The target was the N-terminal MTTase domain of tRNA-2-methylthio-N(6)-dimethylallyladenosine synthase from Thermosynechococcus vestitus: RRYYITTFGCQMNKADSERMAGILEAMGLELAAEPDEADVLLYNTCTIRDNAEQKLYSYLGRQAKRKHQDPNLTLIVAGCVAQQEGEQLLRRVPEVDLVMGPQYANRLGELLEQVWN

The starting binder was an antibody Fv: VH: QVQLQQSGPRLVRPSQTLSLTCAISGDSITNIYYEWSWIRQSPSRGLEWLGRTTLGPLGDNKYAVSVESRITVNPDTSRNQFTLQLNSVTPEDTALYYCARYRIPPRPGEEPSYWGQGTLVTVSS VL: QSALTQPASVSGSPGQSITISCTGTSSNIGYYNDVHWYQQHPDKAPKVLLYEVSKRASGVSSRFSGSKSGNTASLTISGLQAEDQADYHCQSLDSNLYWVFGGGTKLTVL

Predicted starting complex, target first:
Amino acid sequence: RRYYITTFGCQMNKADSERMAGILEAMGLELAAEPDEADVLLYNTCTIRDNAEQKLYSYLGRQAKRKHQDPNLTLIVAGCVAQQEGEQLLRRVPEVDLVMGPQYANRLGELLEQVWN
Amino acid sequence: QVQLQQSGPRLVRPSQTLSLTCAISGDSITNIYYEWSWIRQSPSRGLEWLGRTTLGPLGDNKYAVSVESRITVNPDTSRNQFTLQLNSVTPEDTALYYCARYRIPPRPGEEPSYWGQGTLVTVSS
Amino acid sequence: QSALTQPASVSGSPGQSITISCTGTSSNIGYYNDVHWYQQHPDKAPKVLLYEVSKRASGVSSRFSGSKSGNTASLTISGLQAEDQADYHCQSLDSNLYWVFGGGTKLTVL
């Protein structure tokens, strides 16, 4: 399986993205060249930027359509926008598999096992 | 085969605490996709959602405004069950109480909810 | 008094179609698509018929359909049968993520 992480925002988000990439690679996943080649897509988002929410929902809309034809796609939304939106994100985009705040970055592997089980 | 088995007293005196238990089999209370809810039904008010607990990264407790000052819903992961506690009951709390599991979000091919058998609780002197 | 308004009763003859309405506000029915419908026979727990407005639960006949327009959701039962005689409840998620129910509708099959 391949993964791709799209990071929106500041240096703190980039550090979390690197941490999560390490966890995914420890689970045996390889980095995809592009989002469209990934089996696991993670969007790591920041709350400070006005457009981050709109961009996130735009990307999720495209991936939701893709997931209807490829049910094995795993969609993850992490970071501060994920924490801010919380359950509303799942109600708006039911195709998302996991929504988690930044405090859960180190537990990504544990949570992802529940998603797949 | 998911089953929700309810237990608890059927008669409670006014001002006491109503306590009900919902035991889960065929599923885990720690499943990140499920909401574990209490709902009651009476002739005068119909179905009334009381509150829920969820476990996982979005885990929280939510309680209906009408009972939020008196209600607690507690998960017990070691026993794979959850409880309802409703304090300071009055005869208006007489109802058929259900526990239920809802999937967040609903998914084709899975049951969107499972309900316990119901427990009729009468509050009177 | 229920957050969602349903007619107290409806009736129909076998073979007819009937519609049960569920009217709320822009803060519940009009906010999310999490609108569910339940059938409840006497002495039984409610059974989900429809979820997310129009999606049928497993094993539910295509005679049951649902829709939503603005702040009103509708359950339609076509080809009415004697076994459809039951109570029907609507449920909606509100903007604060609290569930609310309608008052229920008793369907009588004549």
């Amino acid at each position: 399986r391949r993964y791709y992480i799209t990071t929106f925002g500041c240096q703190m988000n980039k550090a979390d993205s690197e941490r999560m990439a390490g966890i995914l690679e420890a689970m045996g996943l390889e980095l995809a060249a592009e989002p469209d080649e990934a089996d696991v897509l993670l969007y790591n988002t920041c709350t400070i930027r006005d457009n981050a929410e709109q961009k996130l929902y735009s990307y999720l809309g495209r991936q939701a359509k893709r997931k209807h034809q490829d049910p094995n796609l795993t969609l993850i939304v992490a970071g501060c926008v994920a924490q801010q939106e919380g359950e509303q994100l799942l109600r708006r985009v039911p195709e998302v598999d996991l929504v988690m705040g930044p405090q859960y970055a180190n537990r990504l592997g544990e949570l992802l096992e529940q998603v797949w089980n | 085969q998911v089953q929700l088995q309810q237990s608890g007293p059927r008669l409670v005196r006014p001002s006491q605490t109503l306590s009900l238990t919902c035991a889960i089999s065929g599923d885990s209370i720690t499943n990140i996709y499920y909401e574990w809810s209490w709902i009651r039904q009476s002739p005068s008010r119909g179905l009334e959602w009381l509150g829920r607990t969820t476990l996982g990264p979005l885990g929280d407790n939510k309680y209906a405004v009408s009972v939020e000052s008196r209600i607690t819903v507690n998960p017990d992961t070691s026993r794979n069950q959850f409880t309802l506690q409703l304090n300071s009951v009055t005869p208006e709390d007489t109802a058929l109480y259900y526990c239920a599991r809802y999937r967040i979000p609903p998914r084709p091919g899975e049951e969107p909810s499972y309900w316990g058998q119901g427990t009729l609780v009468t509050v009177s002197s | 008094q229920s957050a969602l308004t349903q007619p107290a009763s409806v009736s129909g003859s076998p073979g007819q179609s009937i519609t049960i309405s569920c009217t709320g506000t822009s803060s519940n029915i009009g906010y999310y698509n999490d609108v569910h419908w339940y059938q409840q026979h006497p002495d039984k727990a409610p059974k989900v018929l429809l979820y997310e407005v129009s999606k049928r639960a497993s094993g539910v006949s295509s005679r049951f359909s649902g829709s939503k327009s603005g702040n009103t959701a509708s359950l339609t039962i076509s080809g009415l049968q004697a076994e459809d005689q039951a109570d029907y409840h609507c449920q909606s998620l509100d903007s604060n993520l609290y569930w609310v129910f309608g008052g229920g509708t008793k369907l009588t099959v004549l």

Binder residues are labelled HC (heavy chain) or LC (light chain) and numbered sequentially along each chain. All structures and binding effects here were computed, not measured.

The site combined a polar helical patch, around target Glu87, Gln88 and Arg91, with hydrophobic surface from Leu90, Val99, Met100, Tyr104 and Leu111. In the starting design, HC Arg52 formed a salt bridge with target Glu87, HC Glu35 and LC Asp34 paired with target Arg91, and HC Pro57 and Leu58 covered the hydrophobic surface.

## Mutant 1

HC Pro57Val and Ile104Lys with LC Asp34Tyr and Leu97Trp ranked far worse than the start. The original residues had touched both parts of the site, and the mutant had no reliable pose. Removing an acid and adding a lysine near target Arg91 may have hurt, but no single mutation could be blamed.

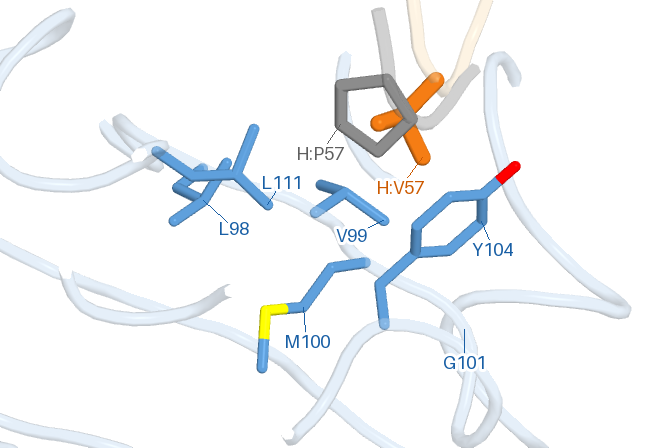
HC Pro57Val near target Met100, Tyr104 and Leu111, with the old side chain gray, the new one orange and target residues blue. These views use one predicted model apiece and draw its polar contacts as dashes; the text counts only contacts that most of the models share.

## Mutant 2

HC Tyr102Met and Arg103Leu with LC Leu97Phe and Trp99Ala badly underperformed the start in silico. Of the residues replaced, only LC Leu97 had made a firm contact, with target Glu87. The model could not place the mutant confidently, leaving the cause unclear.

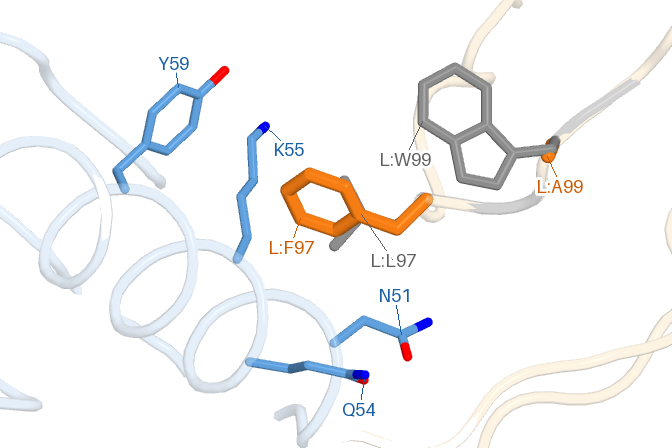
LC Leu97Phe and Trp99Ala, with the old binder overlaid on the new pose, near target Asn51, Gln54, Lys55 and Tyr59.

## Mutant 3

HC Tyr33His came out ahead in the prediction and became the current lead. The tyrosine in CDR-H1 had rested on target Val115 and hydrogen-bonded to the Asp97 backbone. Histidine bonded to the backbone of target Gln114 instead, suggesting that a smaller polar ring suited this helix end.

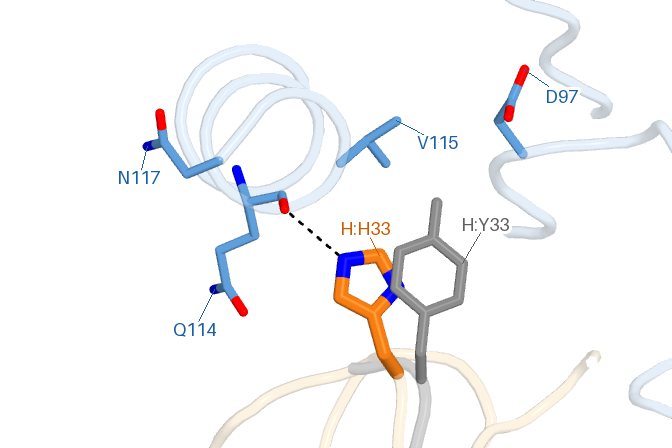
HC Tyr33His with target Asp97, Gln114 and Val115.

## Mutant 4

HC Ile104Leu with LC Ser95Arg, Tyr98Lys and Trp99Ala ranked worse than the current lead. The leucine kept isoleucine's contact with target Glu87 and also reached Leu90 and Arg91, while the new CDR-L3 residues found no steady partners. Elsewhere, HC His33 lost its hydrogen bond and HC Pro57 left target Met100 and Leu111, perhaps outweighing the gains.

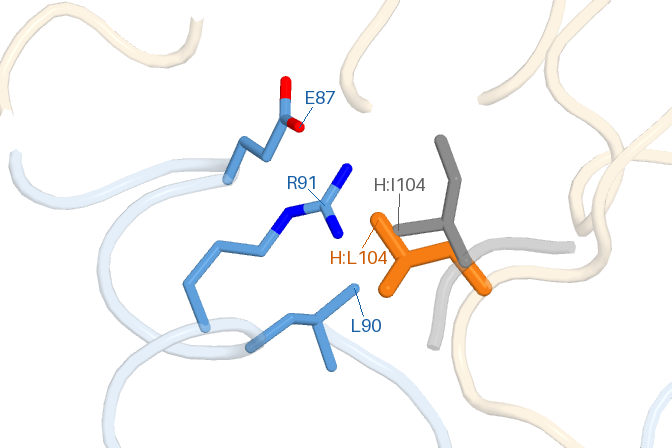
HC Ile104Leu with target Glu87, Leu90 and Arg91.

## Mutant 5

LC Leu93Glu and Leu97Asn made the design much less likely to bind, by the model. In CDR-L3, LC Leu93 had lain against target Arg91, and LC Leu97 against target Glu87 and Gln88. No dependable pose emerged. Even charged side chains have nonpolar stems, which leucine probably covered better.

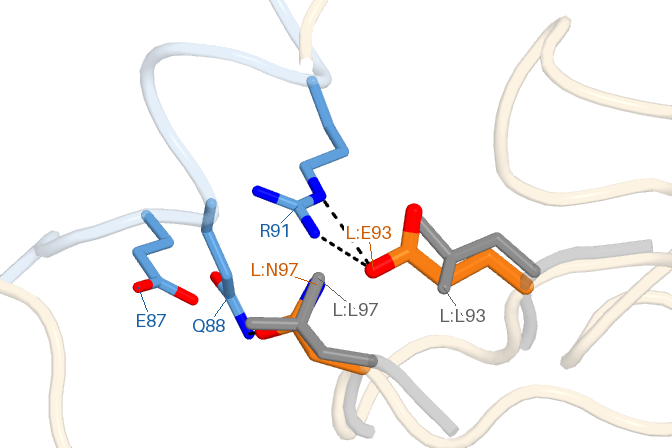
LC Leu93Glu and Leu97Asn with target Glu87, Gln88 and Arg91.

## Mutant 6

HC Arg52Ile alone was predicted to be very harmful, and left the pose uncertain. The arginine in CDR-H2 had paired with target Glu87, which isoleucine cannot do. That salt bridge apparently outweighed any repulsion from nearby target Arg91.

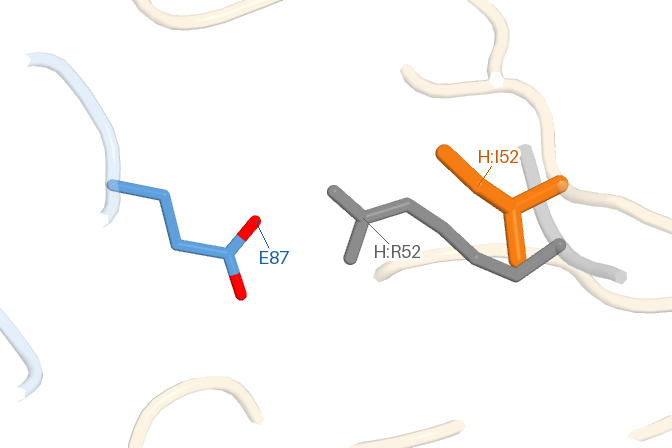
HC Arg52Ile with target Glu87.

## Mutant 7

HC Pro57Tyr came out behind in the prediction. Tyrosine kept proline's contacts with target Met100, Tyr104 and Leu111, added Leu98 and Val99, and hydrogen-bonded to the Val99 backbone, although HC Leu58 lost touch with target Glu87. The contacts did not readily explain the drop; proline's rigid ring may have helped shape CDR-H2.

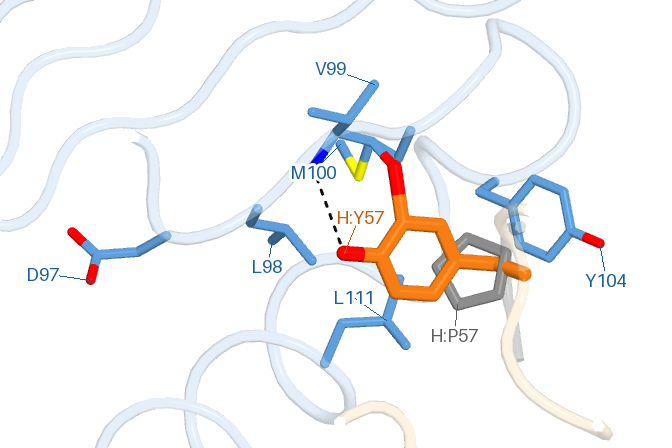
HC Pro57Tyr with target Leu98, Val99, Met100, Tyr104 and Leu111.

## Mutant 8

HC His33Tyr, Pro57Ser and Pro105Lys with LC Asp34Ser underperformed in silico. HC Tyr33 returned to target Asp97, HC Ser57 bonded to the target backbone, and HC Lys105 replaced HC Arg107 as the salt-bridge partner of target Asp97. However, LC Ser34 gave up the salt bridge to target Arg91, a loss the new bonds may not have repaid.

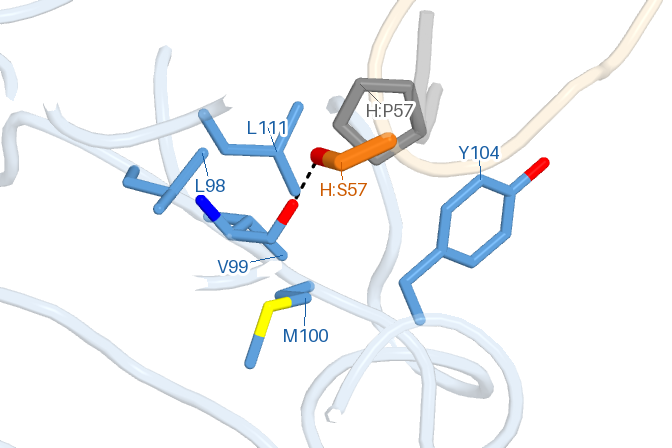
HC Pro57Ser with target Val99, Met100 and Leu111.

## Mutant 9

HC His33Thr with LC Leu97Thr ranked about level with the current lead and was not kept. HC Thr33 traded the hydrogen bond to target Gln114 for contact with Val115. LC Thr97 still lay against target Glu87 and Gln88, its methyl group perhaps standing in for part of the leucine.

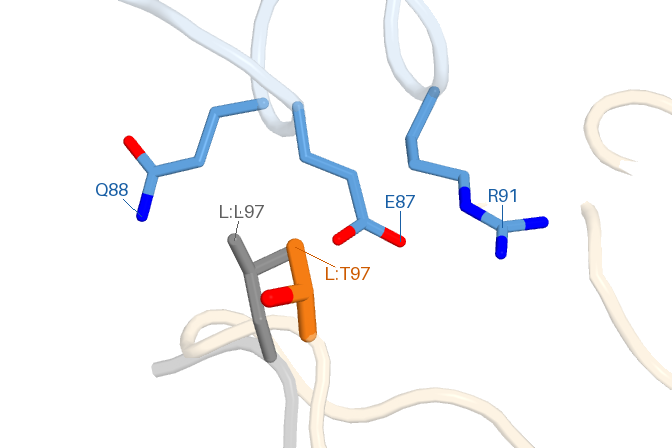
LC Leu97Thr with target Glu87, Gln88 and Arg91.

## Mutant 10

LC Leu97Asp ranked far worse, with no trustworthy pose. Since the leucine had touched target Glu87 and Gln88, aspartate probably both removed nonpolar packing and set one negative charge against another.

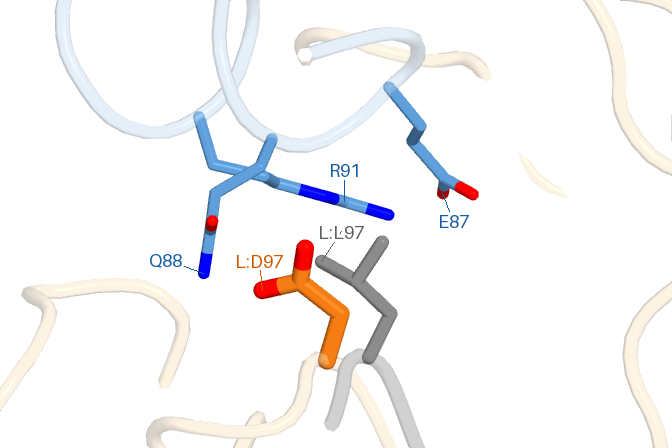
LC Leu97Asp with target Glu87, Gln88 and Arg91.

## Mutant 11

With HC His33Asn, Gly56Met, Pro57Trp and Leu58Asn, the design was less likely to bind, by the model. HC Asn33 preserved the bond to target Gln114, but CDR-H2 swapped partners. HC Trp57 took over the patch HC Leu58 had covered, HC Met56 reached target Leu90, and HC Asn58 bonded to target Tyr104. The packing on target Met100 and Leu111 disappeared, a plausible cost.

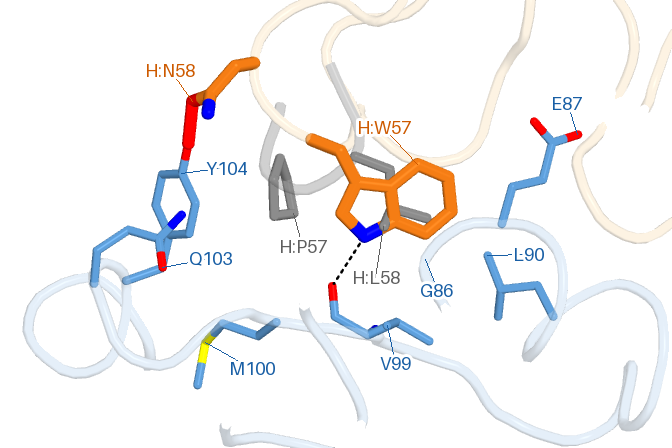
HC Pro57Trp and Leu58Asn with target Glu87, Leu90, Val99 and Tyr104.

## Mutant 12

HC His33Lys and Pro105Leu with LC Tyr32Phe and Tyr98Lys outperformed the current lead in silico, and all four were carried forward. The long HC Lys33 bonded to the backbone of target Asn117 as well as Gln114. HC Leu105 settled on target Leu90, while HC Pro106 took over the contact with target Pro94. LC Phe32 stayed on target Arg91, and LC Lys98 had no steady partner. The added bonding and hydrophobic contact may both have helped, but neither was tested alone.

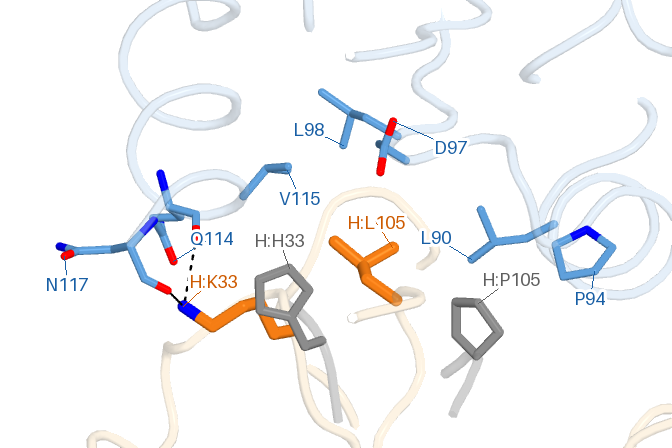
HC His33Lys and Pro105Leu with target Leu90, Pro94, Gln114 and Asn117.

## Mutant 13

Together, HC Ile104Leu and LC Asp34Glu were predicted to be helpful, and this mutant became the current lead. Leucine, which branches farther from the backbone, kept target Glu87 and added Leu90. Glutamate preserved the salt bridge to target Arg91 on a longer arm. The same leucine had appeared in the lower-ranked mutant 4, so it did not guarantee a gain.

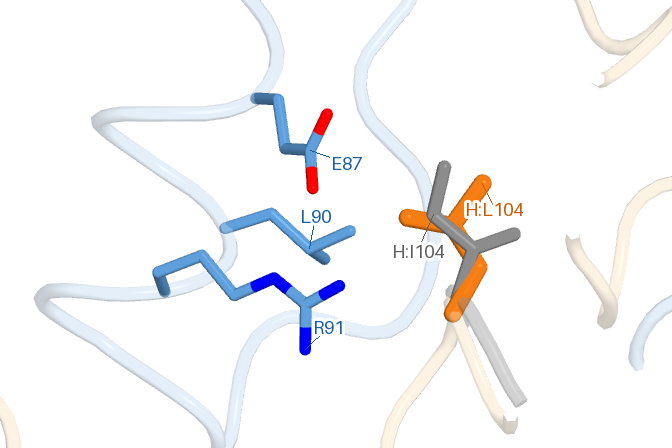
HC Ile104Leu beside target Glu87, Leu90 and Arg91.

## Mutant 14

HC Arg107Val with LC Ser95Leu was predicted to be harmless but no better, so the current lead stayed. HC Arg107 had only grazed target Val115 and Asn117, and valine made no lasting contact. LC Leu95 retained the hydrogen bond to target Gln88, presumably because a backbone bond did not require serine's side chain.

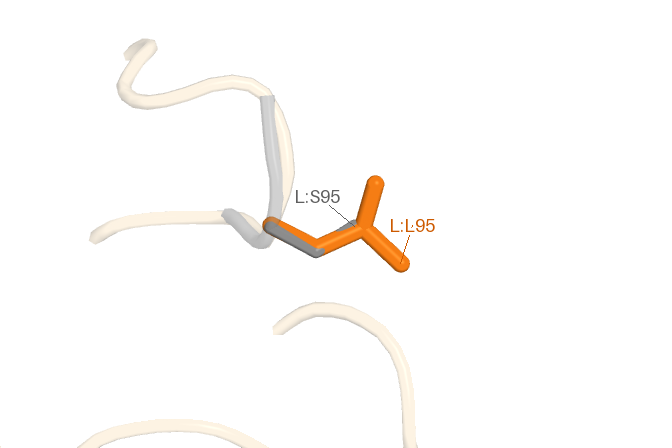
LC Ser95Leu, with no target residue near enough to draw.

## Mutant 15

HC Leu104Ile with LC Phe32Gly came out far behind in the prediction, without a convincing pose. HC Leu104 had touched target Glu87 and Leu90, and LC Phe32 had covered target Arg91 and Arg92. Earlier leads had tolerated the isoleucine, so losing the CDR-L1 ring was the likelier cause.

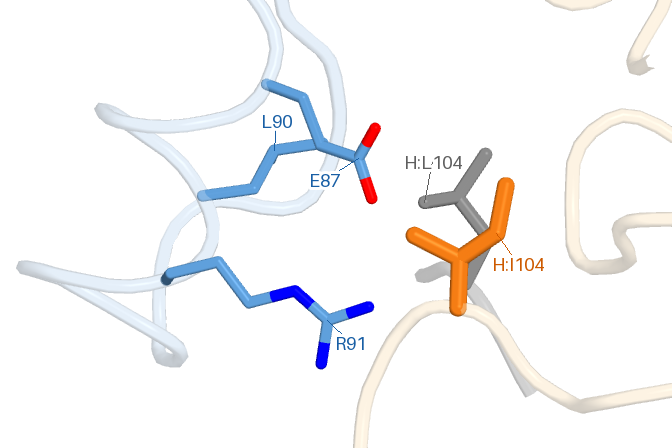
HC Leu104Ile with target Glu87, Leu90 and Arg91.

## Mutant 16

HC Leu58Ser with LC Phe32Gln ranked worse. The serine kept leucine's contacts with target Gly86 and Val99 and added backbone hydrogen bonds, but the glutamine only brushed target Arg91. HC Lys33 also lost its bond to target Gln114, and HC Leu104 left target Leu90. The missing aromatic ring was again a suspect, though not an isolated one.

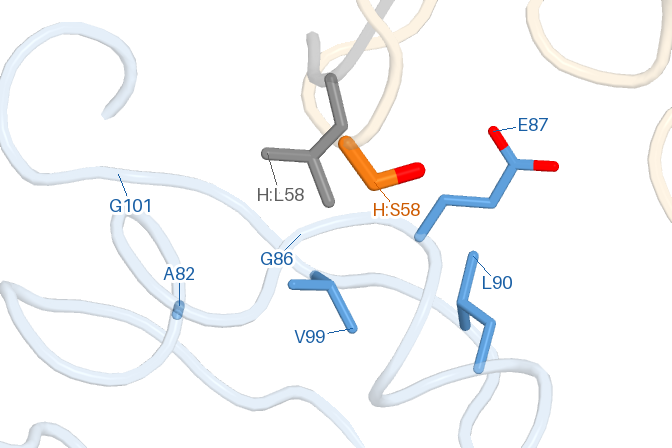
HC Leu58Ser with target Gly86, Glu87, Leu90 and Val99.

## The final design

Mutant 13 was the best overall, ranking far better than the start with a confidently predicted interface. It carried HC Tyr33Lys, Ile104Leu and Pro105Leu, and LC Tyr32Phe, Asp34Glu and Tyr98Lys.

Its sequence was: VH: QVQLQQSGPRLVRPSQTLSLTCAISGDSITNIKYEWSWIRQSPSRGLEWLGRTTLGPLGDNKYAVSVESRITVNPDTSRNQFTLQLNSVTPEDTALYYCARYRLLPRPGEEPSYWGQGTLVTVSS VL: QSALTQPASVSGSPGQSITISCTGTSSNIGYFNEVHWYQQHPDKAPKVLLYEVSKRASGVSSRFSGSKSGNTASLTISGLQAEDQADYHCQSLDSNLKWVFGGGTKLTVL

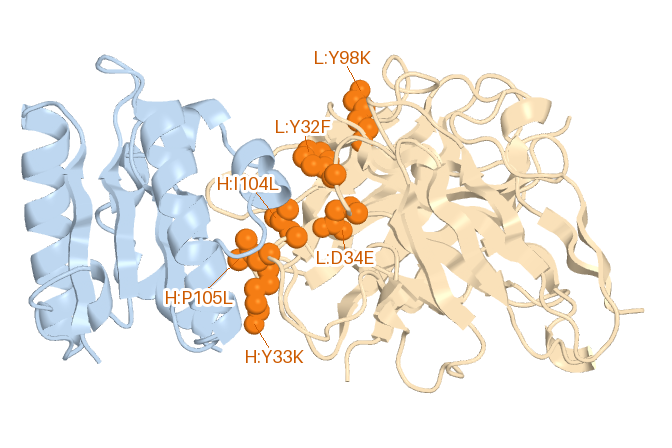
The final complex, with the target pale blue, the binder pale orange and side chains that differ from the start as orange spheres.

## What this target wants

The predictions favored meeting target Glu87 and Arg91 with opposite charges: arginine at HC 52, and acids at LC 34 and the unvaried HC 35. Around these they favored nonpolar cover, with an aromatic ring at LC 32 and leucines at HC 104, HC 105, LC 93 and LC 97, though threonine appeared tolerable at the last. HC Pro57 and Leu58 suited the hydrophobic surface, and HC 33 did best as a hydrogen-bond donor reaching the backbone of target Gln114.

The clearest things to avoid, each tested alone, were losing HC Arg52, placing an acid at LC 97 and swapping HC Pro57 for tyrosine. Combined mutants also argued against removing the LC 32 ring or the LC 34 acid. Extra contacts did not rescue a design's ranking once these features were gone.